Side-chain changes in a minibinder against a carboxymuconolactone decarboxylase family protein

A largely helical surface that mixes small nonpolar side chains with long charged ones poses a problem of fit: a binder must cover the former without burying the latter unpaired. The site studied here was such a surface, on a carboxymuconolactone decarboxylase family protein from a candidate division NC10 bacterium.

Target sequence: MAARLPYLDRAQVGPEIQSVFDALQKASGRVLNFYRLMAHHARSVAPFLAWYPQLREGPLDLKLRYLAYVRASQLNRCRYCVAHNGAAARRVGVSREQLDALADFPTSPLFSELDRLVLRYAEEMTIRVQVDPALVETLRAHLDPEALVQLTLTVAAANFTNRFNEALGTELEFEEARHG

Starting 74-residue minibinder: NLDDDIQDYKDTIKLFILMLKAFAENPDISKLKTSEELYKAAKKVADENGFKPKEKVKRTVVVPVKAFLRHAGI

This is the structural model for those sequences.
């Protein structure tokens, strides 16, 4: 399905966004369609990029971060976020088998006890918004307050990007290229 | 006061964008790992662009720049 707004290109944005797009191109090899849509609200792009990467900083194991992010994205049926964050998960050591088994996490032997708690947290935050206080208490035995807040922000950010991409119909970049 | 705080925020966003521009033009900036190295880069970038933000802005911009350089590839 085509996006509900045009993807802005470098030629269609002002000098500040051009600089941001050039940096994204250099860092990632492309400007993701997510940013090309966000750029319609130009003032949001730089503050988002000043904040969003910081969610990877902190005591939370990056594998746990990506398990939670991808699971939330699966539950919200965001193909865009599953594909990009699944690829990113692979780069930090989450196996393809783990990604394929996420829906079975309560019983799959591929996940540790802590993995399962984190995945349940992502599920409750995504489906029910409210999290069972007993789950929070159990997680506190494994994660210090900074790590728990990092996890919480990660799942909230996943829901944020899932909603943005699904509301605007953000296409995977190779699928958009086939249309054009 | 409030006006100064507003200006410091605007200056921080501007310097962040200038640092991204500098990174796009010279990817060797991604090899800078320490806060001190990035602060020196922030001073140089500001000077090269005729931009005179407060020293605290040059120090604080290091935080989002460091995170961007480490993680922008998602």
């Amino acid at each position: 399905m085509a996006a509900r707004l045009p993807y802005l290109d470098r030629a269609q944005v002002g000098p500040e966004i051009q600089s941001v797009f050039d940096a994204l191109q250099k860092a990632s090899g492309r400007v993701l369609n997510f940013y090309r849509l966000m750029a319609h609200h130009a003032r949001s792009v730089a503050p988002f990029l000043a904040w969003y990467p910081q969610l990877r900083e902190g005591p939370l194991d990056l594998k746990l971060r990506y398990l939670a992010y991808v699971r939330a994205s699966q539950l919200n049926r965001c193909r865009y976020c599953v594909a990009h964050n699944g690829a990113a998960a692979r780069r930090v050591g989450v196996s393809r088998e783990q990604l394929d088994a996420l829906a079975d996490f309560p019983t799959s032997p591929l996940f540790s006890e802590l993995d399962r708690l984190v995945l349940r947290y992502a599920e409750e935050m995504t489906i029910r918004v409210q999290v069972d206080p007993a789950l929070v208490e159990t997680l506190r035995a494994h994660l210090d307050p900074e790590a728990l807040v990092q996890l919480t922000l990660t799942v909230a950010a996943a829901n944020f990007t899932n909603r943005f991409n699904e509301a605007l119909g953000t296409e995977l970049e190779f699928e958009e290229a086939r249309h054009g | 006061n409030l006006d100064d705080d507003i200006q410091d925020y605007k200056d921080t966003i501007k310097l962040f964008i200038l640092m991204l521009k500098a990174f796009a033009e010279n990817p060797d900036i991604s090899k800078l790992k320490t806060s001190e190295e990035l602060y020196k880069a922030a001073k140089k970038v500001a000077d090269e662009n005729g931009f005179k933000p407060k020293e605290k802005v040059k120090r604080t911009v290091v935080v989002p720049v460091k995170a961007f350089l480490r993680h922008a590839g998602i």

All structures and outcomes below were predicted by models, and none was checked by experiment.

Initially, binder helix 1 lay against target E16 to A27 and A46 to A50. Helix 4 and the following loop shared part of this surface and extended to target P53, Q54, R56 and E57. Each variant was made from, and compared with, the best design so far, called the template.

The first mutation, I74->M, replaced the binder's terminal loop residue, which grazed target L32, Y35, Y52, R56, N85, A88 and R91. Binding was expected to stay about the same. M74 formed a backbone hydrogen bond with target R91, apparently of little net value.

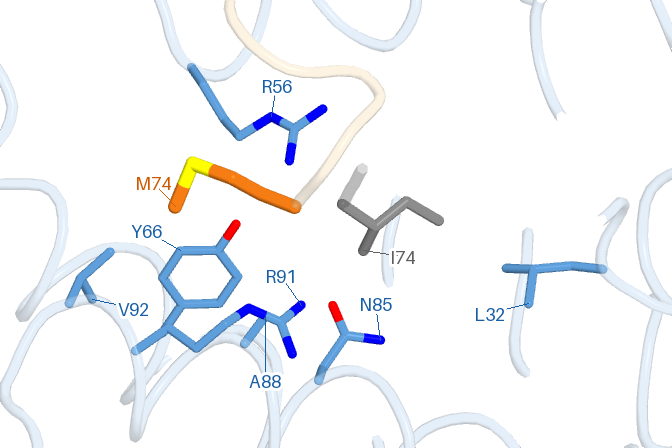
I74->M near target L32, R56, N85, A88 and R91, with the old side chain gray, the new one orange and target residues blue. Dashes in these pictures mark polar contacts in a single prediction; the text counts only contacts that most of the models share.

In helix 1, L20->V shortened a leucine that rested on target V20 and A23. The variant was expected to be a weaker binder. The valine reached only target V20, and although binder A24 now met target A23, the smaller side chain probably left this nonpolar patch underfilled.

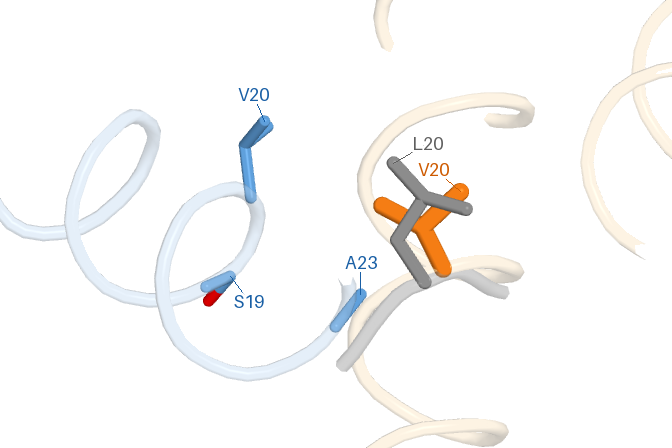
L20->V with target S19, V20 and A23.

G73->I added a side chain to a loop glycine that lightly touched target S28. Predicted binding hardly moved. Backbone hydrogen bonds appeared between I73 and target R56 and between binder F23 and target K26, perhaps offset by the loss of glycine's conformational freedom.

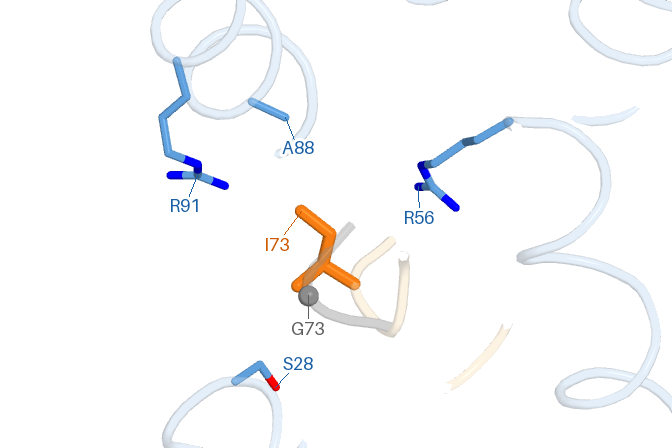
G73->I with target S28, R56, A88 and R91.

I13->G removed a helix 1 side chain that brushed target A46 and P47. An equally strong binder was expected. Glycine made no lasting target contact, suggesting that the isoleucine had contributed little.

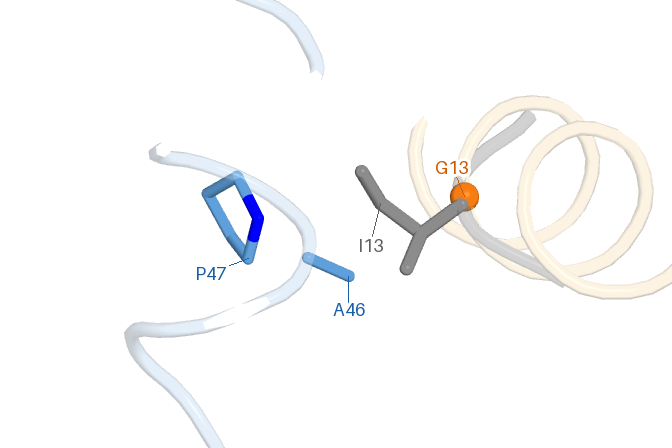
I13->G beside target A46 and P47.

F23->Y added a hydroxyl to a helix 1 ring lying against target A23, K26 and A27. This variant was expected to be a stronger binder and became the template. Tyrosine kept those contacts and gained a backbone hydrogen bond with target K26. It probably suited the spot because its ring covered the alanines while its hydroxyl offered a polar partner.

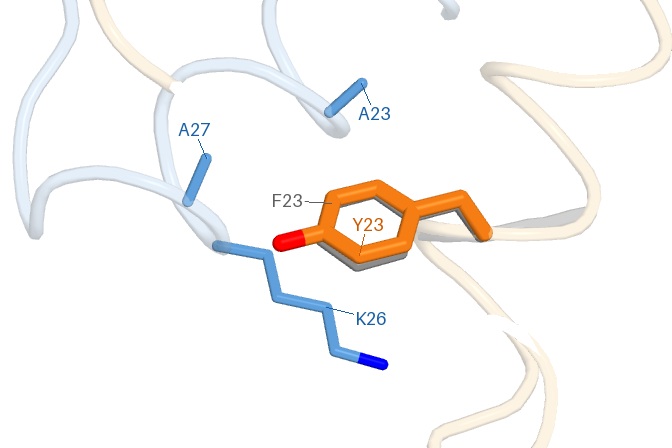
F23->Y with target A23, K26 and A27.

In helix 3, E37->A removed a charge that had no regular contact with the target. The expected strength of binding was essentially unchanged. Alanine likewise stayed out of the interface.

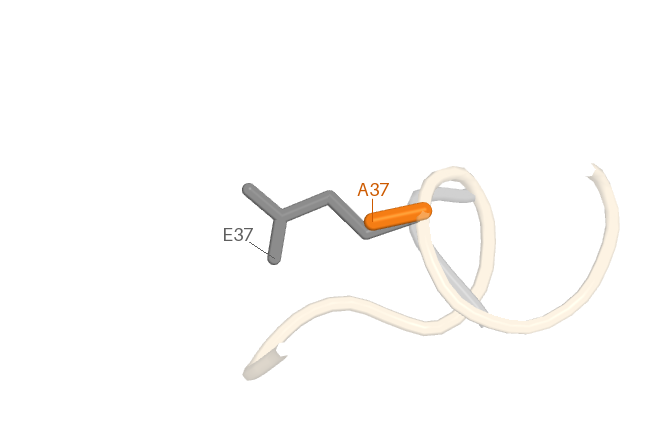
E37->A, with no target residue near enough to draw.

A24->W enlarged a helix 1 alanine that sat against target D22. A weaker binder was predicted. Tryptophan touched target K26 as well as D22, so lost contacts did not explain the result; a bulky ring may have hindered the solvation of these charged residues.

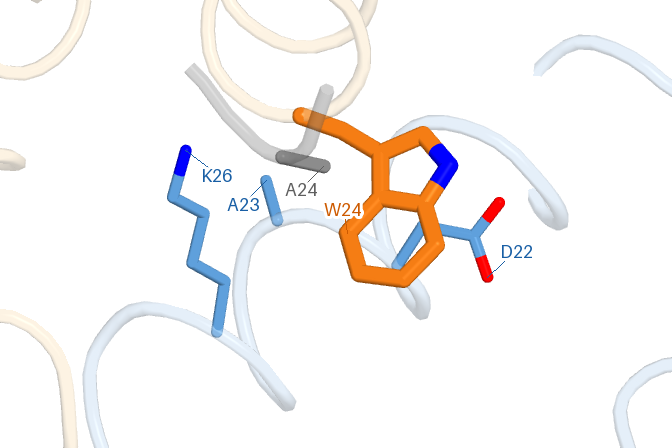
A24->W with target D22, A23 and K26.

L20->R put a charge in place of the helix 1 leucine covering target V20 and A23. The variant was expected to be a much weaker binder, and it could not be placed reliably on the target. Burying a charge on a nonpolar patch was the likely cost. Together with the valine result, this suggested that both leucine's reach and its hydrophobicity mattered.

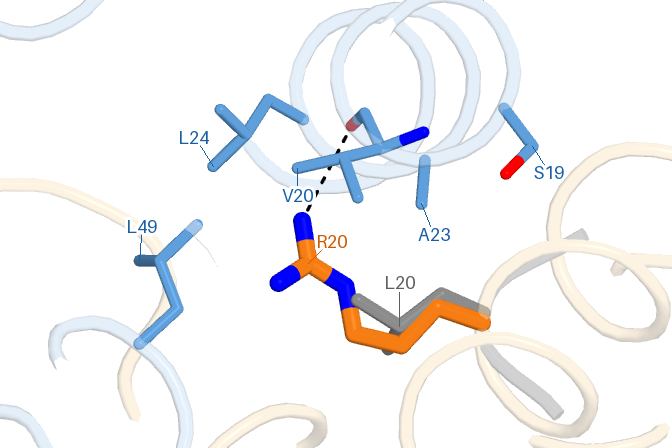
L20->R with target S19, V20, A23, L24 and L49.

H71->S replaced a loop histidine that lay against target P53, R56 and E57, with a hydrogen bond to E57 and a backbone hydrogen bond to R56. No real change in binding was expected. Serine only skimmed target P53 and R56, and the contacts did not explain why so large a loss was tolerated.

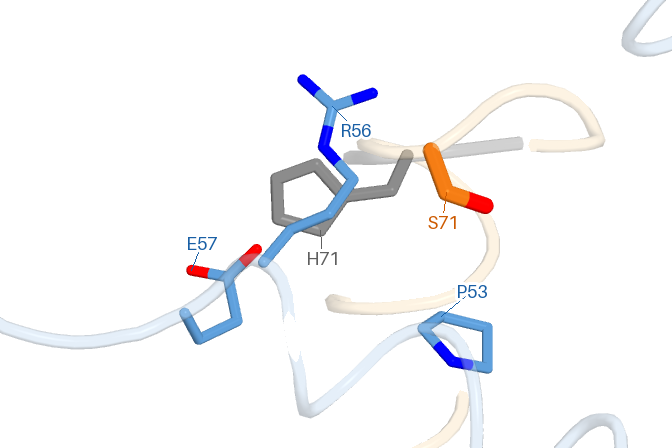
H71->S with target P53, R56 and E57.

I74->E introduced an acid at the terminal isoleucine, which in this template rested on target R56 and A88. The variant was expected to bind about as well as the template. Glutamate made only glancing contact with target R91, again suggesting that this position was not critical.

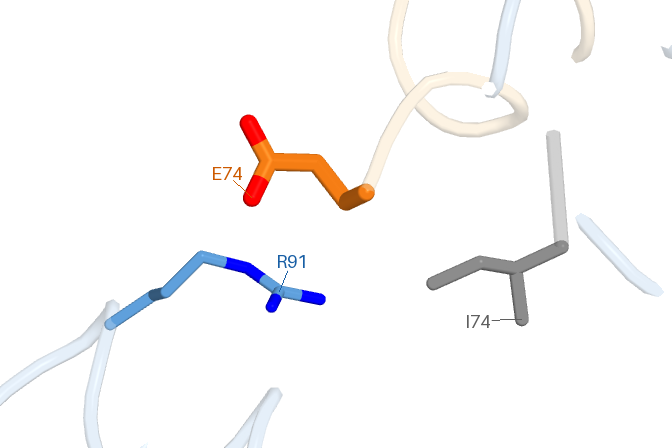
I74->E near target R91, with the old binder laid onto the new pose.

Y23->M exchanged the helix 1 tyrosine, which covered target A23, K26 and A27 and hydrogen-bonded with K26, for a flexible chain. Expected binding fell sharply. Methionine retained just a faint contact with target K26. Because phenylalanine had also covered this patch, a flat ring seemed to supply the fit, and the hydroxyl a further gain.

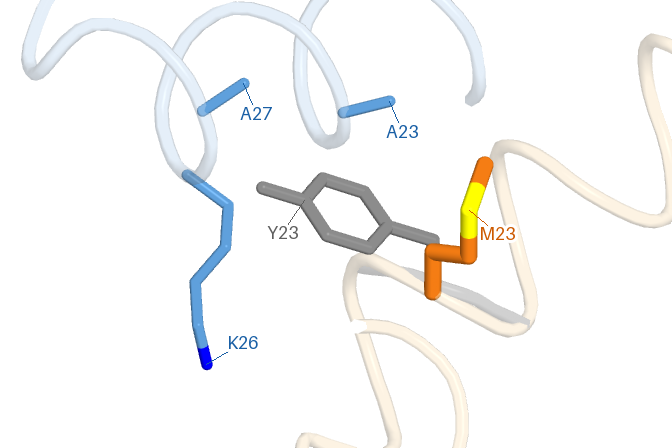
Y23->M with target A23, K26 and A27.

A72->P altered a loop alanine in marginal contact with target A27 and R56. The result was expected to be a stronger binder and was adopted as the template. Proline settled against target A27. Elsewhere, binder S30 gained a hydrogen bond to target K26, binder F68 regained contact with target L49, and binder G73 formed a backbone hydrogen bond with target R56. Proline's restricted backbone may have held the loop in a shape suited to the surface.

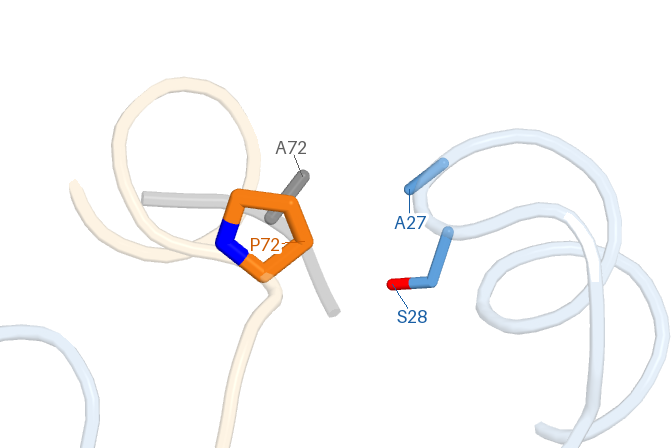
A72->P with target A27 and S28.

E37->A/V63->A combined the helix 3 mutation, away from the target, with the trimming of a helix 4 valine that grazed target Q54. A stronger binder was predicted, and both mutations passed into the template. A37 remained out of contact, A63 still grazed target Q54, and the bond between binder S30 and target K26 was lost, so the contacts did not account for the gain. E37->A alone had been neutral on an earlier template, which hinted at V63->A or the combination, but V63->A was never examined separately.

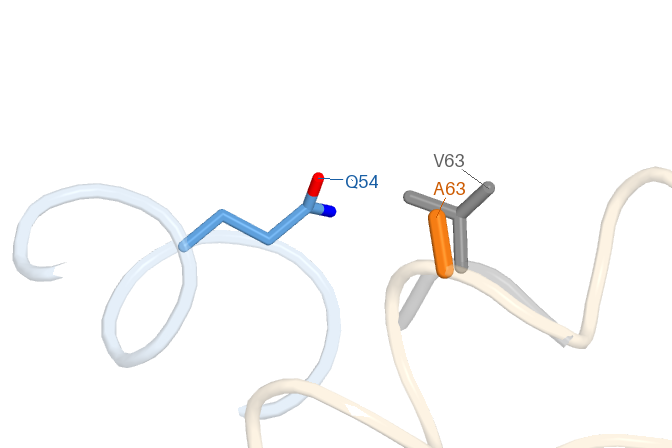
V63->A beside target Q54.

D47->K/K58->V reversed a charge in helix 3 and removed one in helix 4, at positions that did not engage the target. The pair was expected to make no appreciable difference to binding. Neither new residue made a steady target contact, which probably explained this.

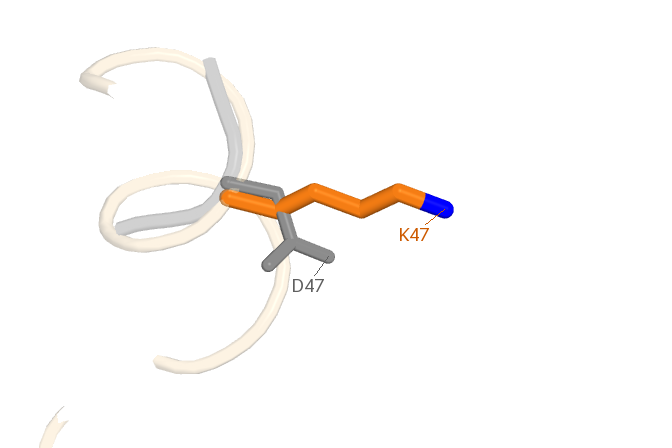
D47->K, with no target residue close enough to show.

E55->D shortened a helix 4 acid lying outside the interface. Predicted affinity stayed level. Aspartate preserved the charge and also remained clear of the target.

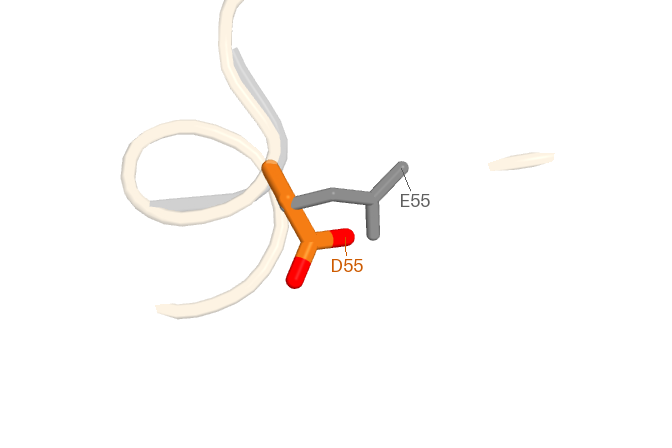
E55->D, with no target residue in drawing range.

K54->S replaced a loop lysine that had no persistent target contact. This variant was expected to be neither a stronger nor a weaker binder. Serine found no partner on the target either, so the position probably mattered little.

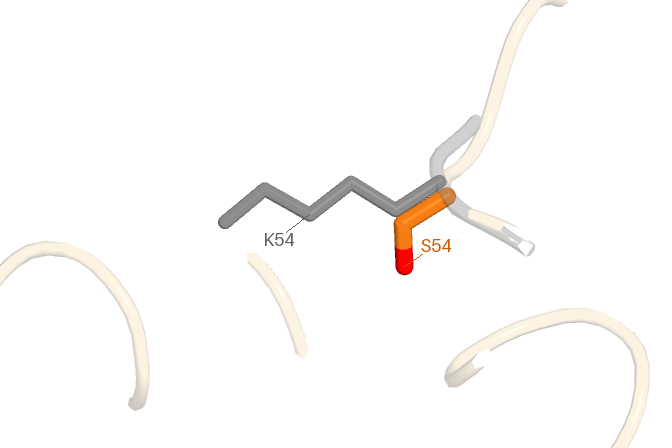
K54->S, with no target residue near enough to include.

The best design carried F23->Y/E37->A/V63->A/A72->P and was expected to be a much stronger binder than the starting design, with a confidently modelled interface.

Final sequence: NLDDDIQDYKDTIKLFILMLKAYAENPDISKLKTSEALYKAAKKVADENGFKPKEKVKRTVVAPVKAFLRHPGI

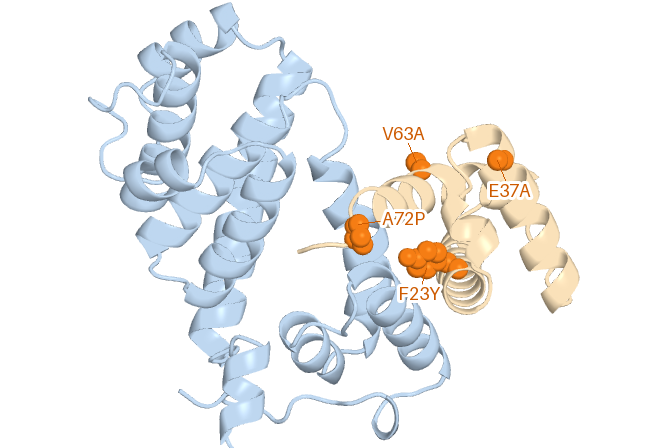
The final complex, with the target pale blue, the binder pale orange and the side chains that differ from the start as orange spheres.

Overall, the predictions favored a close nonpolar fit over target V20, A23 and A27, supported by hydrogen bonds with target K26 and R56. On the binder, this meant leucine at position 20, an aromatic ring, preferably tyrosine, at 23, a small residue at 24 and proline at 72, with alanines at 37 and 63 favored as a pair. Binder F16, I17, P64, A67 and F68 supplied further nonpolar contact, K21 met target S19, and R70 formed a salt bridge with target E57, although none of these was varied. Binder positions 13, 71, 73 and 74 touched the target in the final model but had tolerated the substitutions tried. The predictions argued against a shorter or charged side chain at binder position 20, loss of the ring at 23, and bulk at 24.